The target is the DUF3168 domain-containing protein from Bacteroides, and the binder is a minibinder of 66 residues.

Target sequence: MKYSDYAIMNDMRATLLADGRIKDLIGEKISPIIIPGETEGDAVYYGSYGLKSEHTKHGIYSYSMHVAYSVVSDDCDRMNEIAWLIVEALSGEFETPHIRVSVEDKDEMSQDGKFIKSIDFLVTW

Starting binder sequence: EEEEEEEEEEEEEDEEEVEEIEKALRKKYRRAFIQYLISDDPETKEEILEMLKIFQFLMFILRILR

Predicted structure:
Amino acid sequence: MKYSDYAIMNDMRATLLADGRIKDLIGEKISPIIIPGETEGDAVYYGSYGLKSEHTKHGIYSYSMHVAYSVVSDDCDRMNEIAWLIVEALSGEFETPHIRVSVEDKDEMSQDGKFIKSIDFLVTW
Amino acid sequence: EEEEEEEEEEEEEDEEEVEEIEKALRKKYRRAFIQYLISDDPETKEEILEMLKIFQFLMFILRILR
């Protein structure tokens, strides 16, 4: 069942789109990786994986999943700035539905003038 | 009683193996994600996209088995 995991993904994207600092840097170029959009310039891509239920002997206690947010830029400083703003905007607790988002890992790569930082968020609810 | 105890240990060992497999799949997913974004070759990008779908499916299957 994809209850709330889809809604959470939508809420995370909407949070980024509502952030004026992020919007100034990348506009609305925040796309799921499975449905690639136009990719010129700085952009952000995301995907979810690892949905898991947490339970006790009495049933399901909570859910968790991992969400990867990847920043692409042709400038390392801009990549890092966008990545930091995403961490700042998404990390913490949200209230509709109540979810907790924290950074669990980061990976970075550069090749052919592209700089990419991928942030692994652990989302629990 | 001995079979019940052995079954519980086997279940705990199986869950640890599933967790390690899931962690490896998550790492493979993140690395493929990055490779997809770096690659300039459309054929390579399509292959990587299929890998991402496979990794997501495998992680989904692992969740069902638990």

Every structure described here, and every gain or loss in binding, was computed rather than measured in the laboratory.

## Mutant 1: Glu19 and Met59

The first mutant carried p.Glu19Leu in helix 1 and p.Met59Arg in helix 2, and it was expected to be a weaker binder than the parent sequence, which here was the starting design. The first substitution exchanged a negative charge for an apolar side chain, and the second exchanged an apolar side chain for a positive charge. Neither the parent nor the mutant could be placed on the target with confidence, so no contacts were available to explain the loss. The parent sequence was kept.

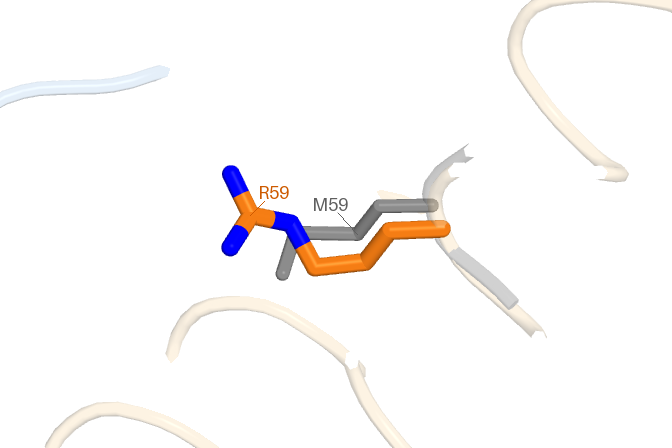
Close-up of p.Met59Arg, with the old side chain in gray and the new one in orange; target residues are blue in these views, but none lay close enough to be drawn here. In every panel, a dashed line is a polar contact in that particular model; the text counts only contacts that most of the models share.

## Mutant 2: Arg26 and Tyr29

Two substitutions in helix 1, p.Arg26Glu and p.Tyr29Glu, were made together in the same parent, and the result was expected to bind about as well as before. The change in chemistry was considerable: a positive charge became negative, and an aromatic ring gave way to an acid. With no reliable placement of either version on the target, the contacts could not say why so large a change made so little difference. The parent sequence stayed as it was.

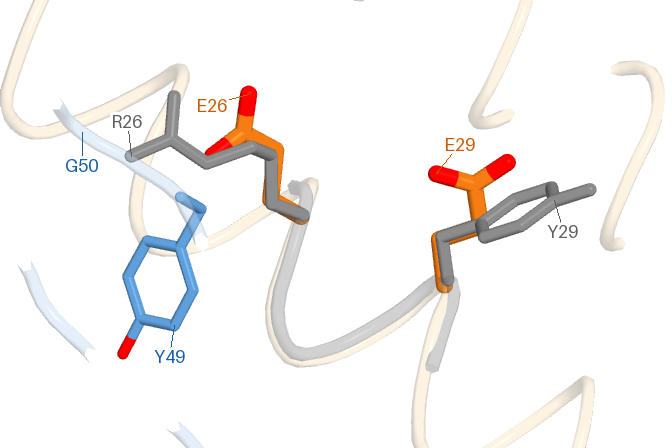
Close-up of p.Arg26Glu and p.Tyr29Glu, with the old binder laid onto the new pose and the target's Tyr49 and Gly50 drawn.

## Mutant 3: Leu37 and Arg66

This mutant combined p.Leu37Gln, near the end of helix 1, with p.Arg66Gln, at the last residue of the chain. It was expected to be a weaker binder than the parent sequence. Glutamine is polar where leucine is apolar, and it lacks the charge of arginine, so either substitution might have contributed. The model gave no dependable position for the binder before or after, and the two effects could not be separated. Neither substitution was carried forward.

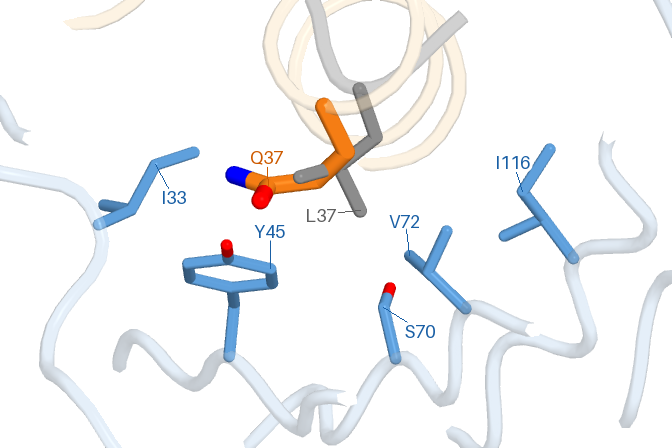
Close-up of p.Leu37Gln, with the target's Ile33, Tyr45, Ser70, Val72 and Ile116 drawn.

## Mutant 4: Glu22 and Tyr29

In helix 1, p.Glu22Asp shortened an acidic side chain while keeping its charge, and p.Tyr29Leu replaced an aromatic residue with a smaller apolar one. The pair was expected to leave binding roughly unchanged relative to the parent sequence. The first substitution was conservative, but the second removed both a ring and a hydroxyl group. As the binder's placement remained uncertain in both versions, no contact could be credited or blamed. The parent was retained.

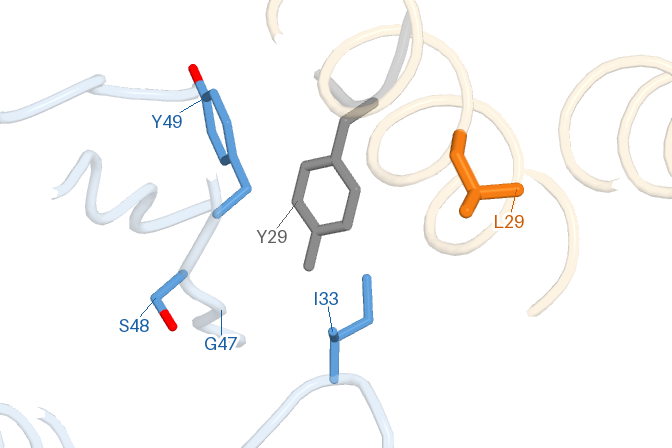
Close-up of p.Tyr29Leu, with the target's Ile33, Gly47, Ser48 and Tyr49 drawn.

## Mutant 5: Tyr29 and Arg30

Neighboring residues of helix 1 were changed here, through p.Tyr29Phe and p.Arg30Ile. The mutant was expected to be a weaker binder than the parent sequence. Phenylalanine kept the aromatic ring of tyrosine and lost only the hydroxyl, whereas isoleucine removed a positive charge altogether. The second change was chemically the larger, but the substitutions were never separated, and neither structure was certain enough to show what had been lost. The parent sequence went on unaltered.

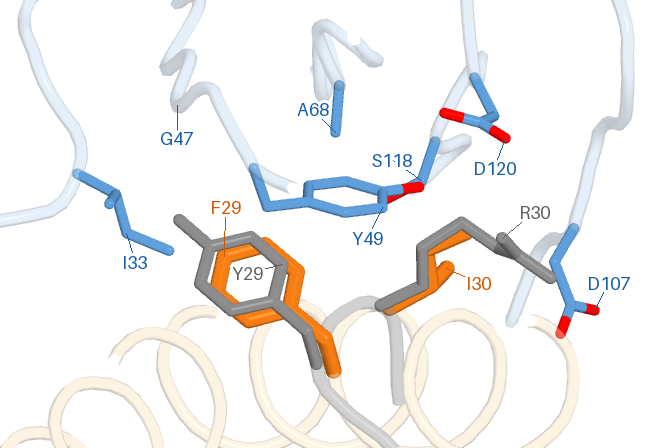
Close-up of p.Tyr29Phe and p.Arg30Ile, with the target's Ile33, Gly47, Tyr49, Ala68, Asp107, Ser118 and Asp120 drawn.

## Mutant 6: Asp40 and Arg63

The substitutions were p.Asp40Glu, in the loop between the helices, and p.Arg63Val, in helix 2. Together they were expected to give a binder no stronger or weaker than the parent sequence. Glutamate preserved the negative charge of aspartate on a slightly longer side chain, while valine discarded the positive charge of arginine. The contacts offered no explanation, since the model was unsure of how either version met the target. Nothing was carried forward.

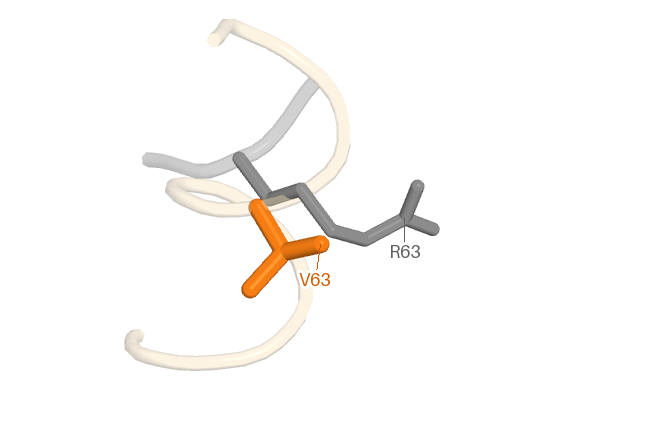
Close-up of p.Arg63Val, with the old binder laid onto the new pose; no target residue lay close enough to be drawn.

## Mutant 7: Arg30 and Gln35

This mutant paired p.Arg30Tyr with p.Gln35Met, both in helix 1, and its binding was expected to be much the same as that of the parent sequence. One substitution traded a charge for an aromatic ring, and the other traded a polar side chain for an apolar one of similar length. Here too the interface was unresolved on both sides of the comparison, so the lack of effect could not be traced to particular residues. The parent sequence was kept.

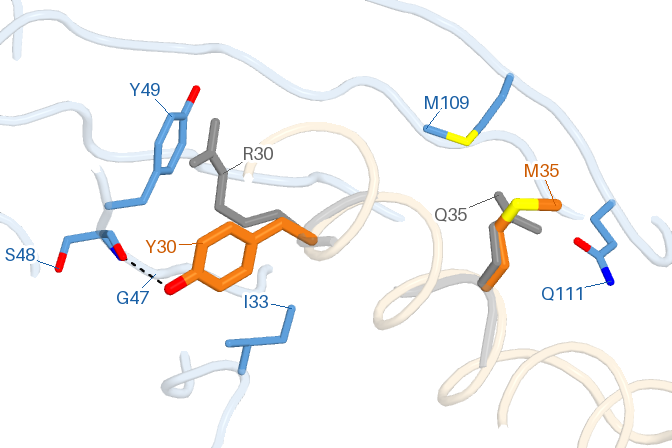
Close-up of p.Arg30Tyr and p.Gln35Met, with the old binder laid onto the new pose and the target's Ile33, Gly47, Ser48, Tyr49, Met109 and Gln111 drawn.

## Mutant 8: Ile34 and Leu37

Two apolar residues of helix 1 were exchanged for aromatic ones, p.Ile34Tyr and p.Leu37Phe. The mutant was expected to be a weaker binder than the parent sequence. Both new side chains were larger than the old, and tyrosine also brought a hydroxyl group. Excess bulk was a possible cause, but without a trustworthy pose this remained a guess. Both substitutions were dropped.

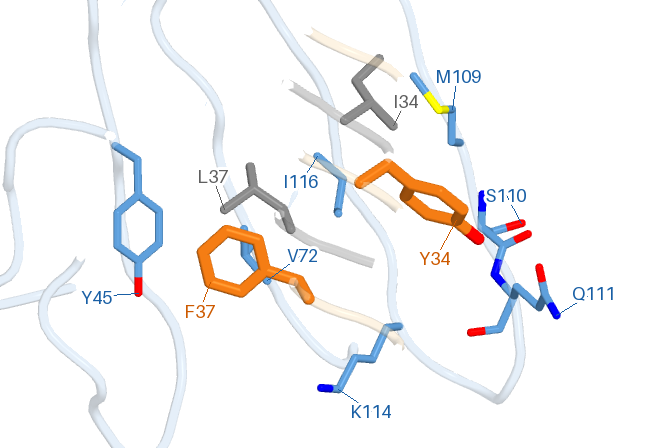
Close-up of p.Ile34Tyr and p.Leu37Phe, with the target's Tyr45, Val72, Met109, Ser110, Gln111, Lys114 and Ile116 drawn.

## Mutant 9: Glu4 and Ile64

The substitutions were p.Glu4Asp, near the start of helix 1, and p.Ile64Asn, near the end of helix 2. This mutant was expected to be a stronger binder than the parent sequence. The parent's contacts were unknown, but the mutant's could be read: the side chain of Asn64 formed a hydrogen bond to the backbone of the target's Leu51, while Asp4 held no steady contact with the target. The new hydrogen bond, which isoleucine's side chain could not make, probably helped, although the two substitutions were not tested apart. Both were carried forward, and this mutant became the parent sequence.

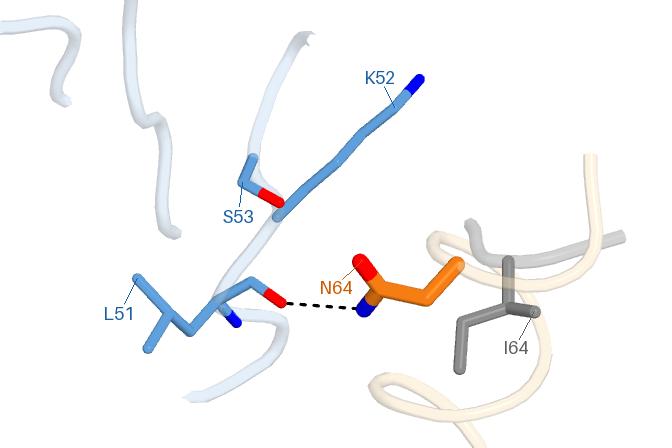
Close-up of p.Ile64Asn, with the old binder laid onto the new pose and the target's Leu51, Lys52 and Ser53 drawn.

## Mutant 10: Leu37 and Leu49

In the new parent, p.Leu37Asn in helix 1 was combined with p.Leu49Val in helix 2, and the result was expected to be a far weaker binder. In the parent, Leu37 lay against the target's Ile33, Tyr45, Val72 and Ile116, and its own backbone formed a hydrogen bond to Lys114. Leu49 touched the target's Ile33 and Ile34. The mutant could not be placed confidently. Putting polar asparagine among mostly apolar neighbors was a likely part of the problem, though the shorter valine may also have contributed. The parent sequence stood.

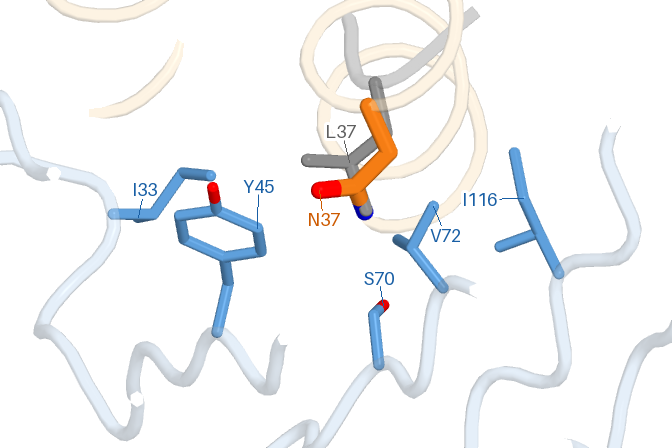
Close-up of p.Leu37Asn, with the target's Ile33, Tyr45, Ser70, Val72 and Ile116 drawn.

## Mutant 11: Glu22 and Arg26

With p.Glu22Thr and p.Arg26Gln, both in helix 1, the mutant was expected to be a far weaker binder than the parent sequence. Glu22 had made only a marginal contact with the target's His66. Arg26 had done more, lying against Tyr49 and His66 and forming a salt bridge with the target's Asp120. Glutamine has no charge and could not replace that salt bridge, which probably accounted for part of the loss. The mutant's own interface was not predicted with confidence, and neither substitution was kept.

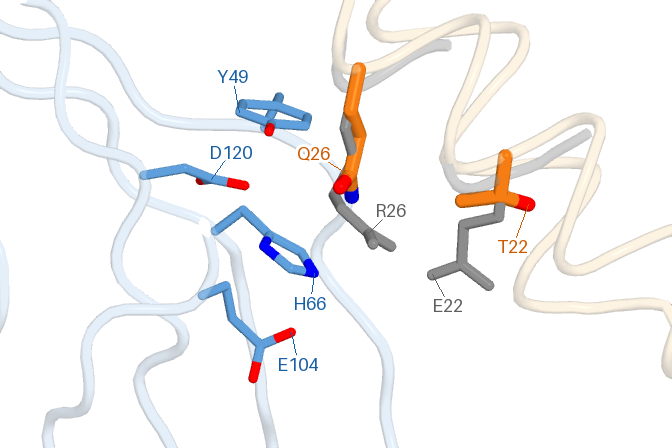
Close-up of p.Glu22Thr and p.Arg26Gln, with the mutant laid onto the parent's pose and the target's Tyr49, His66, Glu104 and Asp120 drawn.

## Mutant 12: Phe33 and Leu49

This mutant joined p.Phe33Leu in helix 1 to p.Leu49Ser in helix 2, and it was expected to bind about as well as the parent sequence. Phe33 had touched the target's Ile33, Tyr45, Tyr46, Ala68 and Ser70, whereas Leu33 kept only Ile33. Leu49 had met Ile33 and Ile34, and Ser49 held neither steadily. Elsewhere, the binder's Tyr29 lost Ala68 and its Met59 lost Gly50. So many lost contacts might have been expected to bring a predicted loss, so they did not explain the result. The parent sequence was retained.

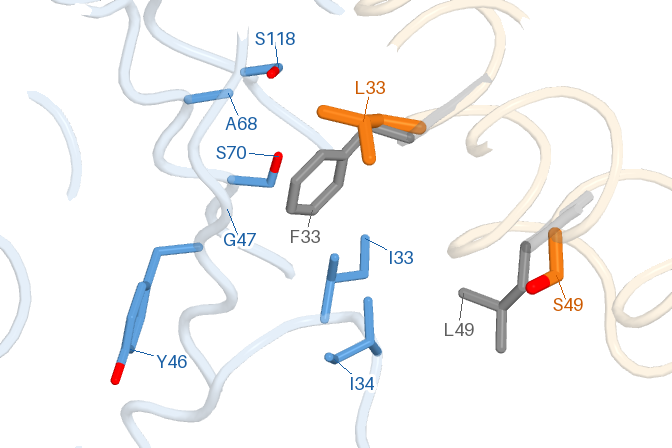
Close-up of p.Phe33Leu and p.Leu49Ser, with the target's Ile33, Ile34, Tyr46, Gly47, Ala68, Ser70 and Ser118 drawn.

## Mutant 13: Arg26 and Gln56

Isoleucine was introduced in both helices, as p.Arg26Ile in helix 1 and p.Gln56Ile in helix 2. The mutant was expected to be a weaker binder than the parent sequence. Arg26 had paired with the target's Asp120 and rested against Tyr49 and His66, while the side chain of Gln56 had formed a hydrogen bond to the backbone of Ser48 and also touched Tyr49. Isoleucine's side chain can form neither a salt bridge nor a hydrogen bond, which may explain the loss, but the mutant's pose was too uncertain to confirm it. The parent sequence remained in place.

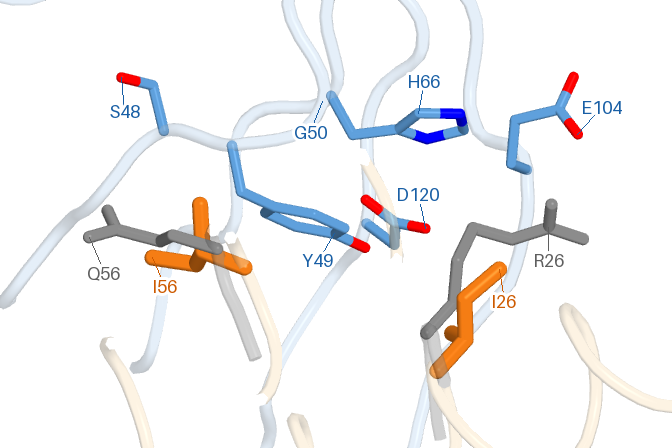
Close-up of p.Arg26Ile and p.Gln56Ile, with the mutant laid onto the parent's pose and the target's Ser48, Tyr49, Gly50, His66, Glu104 and Asp120 drawn.

## Mutant 14: Ile38 and Phe60

The substitutions p.Ile38Leu, at the end of helix 1, and p.Phe60Ser, in helix 2, gave a mutant that was expected to be a stronger binder than the parent sequence. Ile38 had touched the target's Met109, Gln111 and Ile116, and Leu38 kept all three while adding Lys114. Position 60 made only slight contact with Gly50 and Leu51 in either form. Elsewhere, Asn64 gained a hydrogen bond to the backbone of the target's Ser53, and the binder's Leu49 lost Ile33. The broader contact of Leu38 may have helped, but the share of each substitution was not resolved. Both were carried into the new parent sequence.

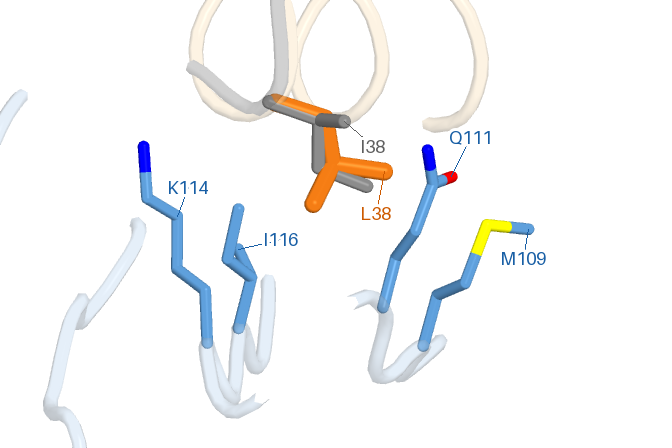
Close-up of p.Ile38Leu, with the target's Met109, Gln111, Lys114 and Ile116 drawn.

## Mutant 15: Glu3 and Phe33

Here p.Glu3Asp, near the start of helix 1, accompanied p.Phe33Met, farther along the same helix. The mutant was expected to be a stronger binder than the parent sequence. Residue 3 held no steady contact in either form. Met33 kept the target's Ile33, Tyr46 and Ala68 but gave up Tyr45 and Ser70. In exchange, the binder's Tyr29 gained Gly47, and its Leu37 and Leu52 both gained the target's Ile33. Methionine, apolar but without a ring, perhaps let these neighbors settle more closely. Both substitutions entered the parent sequence.

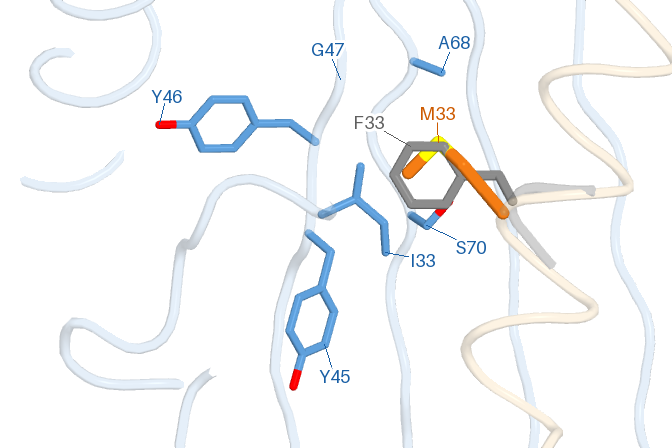
Close-up of p.Phe33Met, with the target's Ile33, Tyr45, Tyr46, Gly47, Ala68 and Ser70 drawn.

## Mutant 16: Leu49 and Gln56

Two positions of helix 2 were changed, by p.Leu49Arg and p.Gln56Ala, and the mutant was expected to be a stronger binder than the parent sequence. Leu49 had touched the target's Ile34, and Arg49 kept that residue and added Pro36. Ala56 still lay against Tyr49 but lost the hydrogen bond that Gln56 had made to the backbone of Ser48. The longer reach of arginine may have outweighed that loss, although the substitutions were made only together. Both were carried forward in a new parent sequence.

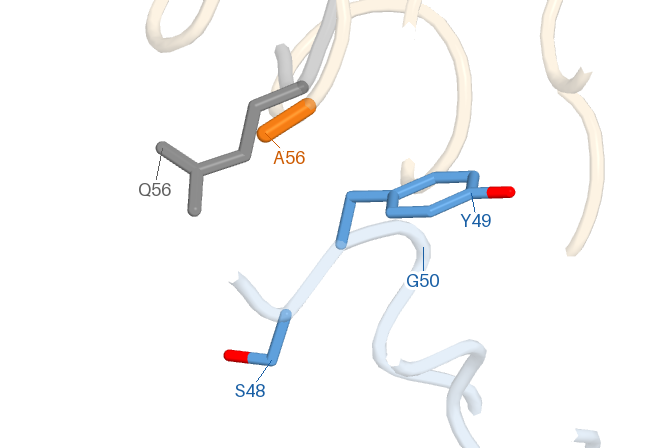
Close-up of p.Gln56Ala, with the target's Ser48, Tyr49 and Gly50 drawn.

## Mutant 17: Leu52 and Ala56

Helix 2 was changed again, through p.Leu52Ile and p.Ala56Val, and this mutant was expected to be a far weaker binder than the parent sequence. Leu52 had touched the target's Ile33, a contact that Ile52 did not hold steadily. Val56 kept Ala56's contact with Tyr49. Elsewhere, Met33 lost Tyr45, which it had touched in this parent, and Ser60 lost both its contact with Gly50 and its hydrogen bond to the backbone of Leu51. Since both substitutions stayed apolar, a poorer fit in shape was the likelier cause. The parent sequence was left unchanged.

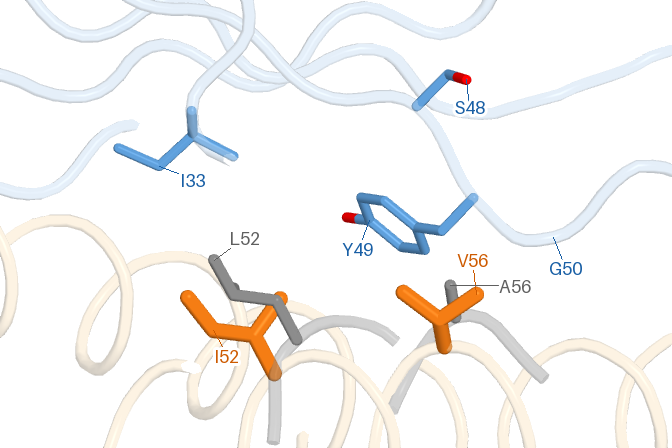
Close-up of p.Leu52Ile and p.Ala56Val, with the target's Ile33, Ser48, Tyr49 and Gly50 drawn.

## The final sequence

The best design overall was therefore Mutant 16, which was expected to be a far stronger binder than the starting design. It carried p.Glu3Asp, p.Glu4Asp, p.Phe33Met, p.Ile38Leu, p.Leu49Arg, p.Gln56Ala, p.Phe60Ser and p.Ile64Asn.

Final binder sequence: EEDDEEEEEEEEEDEEEVEEIEKALRKKYRRAMIQYLLSDDPETKEEIREMLKIFAFLMSILRNLR

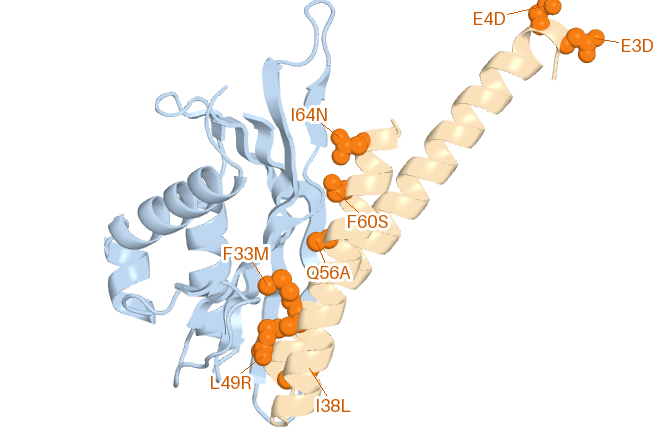
The whole final complex, with the target in pale blue, the binder in pale orange, and the side chains that differ from the starting design shown as orange spheres.

## What this target wants from a binder

The predictions favored an apolar stripe along helix 1. In the final model, Met33, Ile34, Leu37 and Leu38 of the binder met a surface of the target that included Ile33, Tyr45, Met109 and Ile116. Position 37 appeared to want leucine: glutamine, phenylalanine and asparagine all accompanied predicted losses, though always beside a second substitution. Position 33 was more tolerant, since leucine was modelled as neutral and methionine came with a predicted gain.

Beside this stripe, the predictions favored positive charge facing the target's acidic residues. Arg26 paired with Asp120, Arg30 with Asp105, Asp107 and Asp120, and Arg31 with Asp107. Once the pose was confident, replacing Arg26 with glutamine or isoleucine went with a predicted loss, although glutamate there had looked neutral earlier. The case for Arg30 was less certain, because isoleucine accompanied a loss but tyrosine did not, and Arg31 was never varied. Opposite charges also matched at the edge, where the binder's Asp40 paired with the target's Lys114 and the binder's Lys45 with the target's Glu38.

Helix 2 called for a mixture. Leucine at position 52 reached the target's Ile33, and arginine at position 49 lay against Ile34 and Pro36. Small residues appeared to suit positions 56 and 60, near Tyr49 and Gly50, while the larger isoleucine and valine at position 56 both appeared in mutants with predicted losses. Near the end of the helix, Asn64 formed hydrogen bonds to the backbone of Leu51 and Ser53, which favored a polar side chain there. Arg63 also made several contacts, yet its replacement by valine had looked neutral before the pose was clear.

The predictions therefore advised against polar side chains in the apolar stripe, against the loss of Arg26, and against added bulk where helix 2 passes Tyr49. Because substitutions were always made in pairs, each of these lessons is a reasoned suspicion rather than an isolated effect.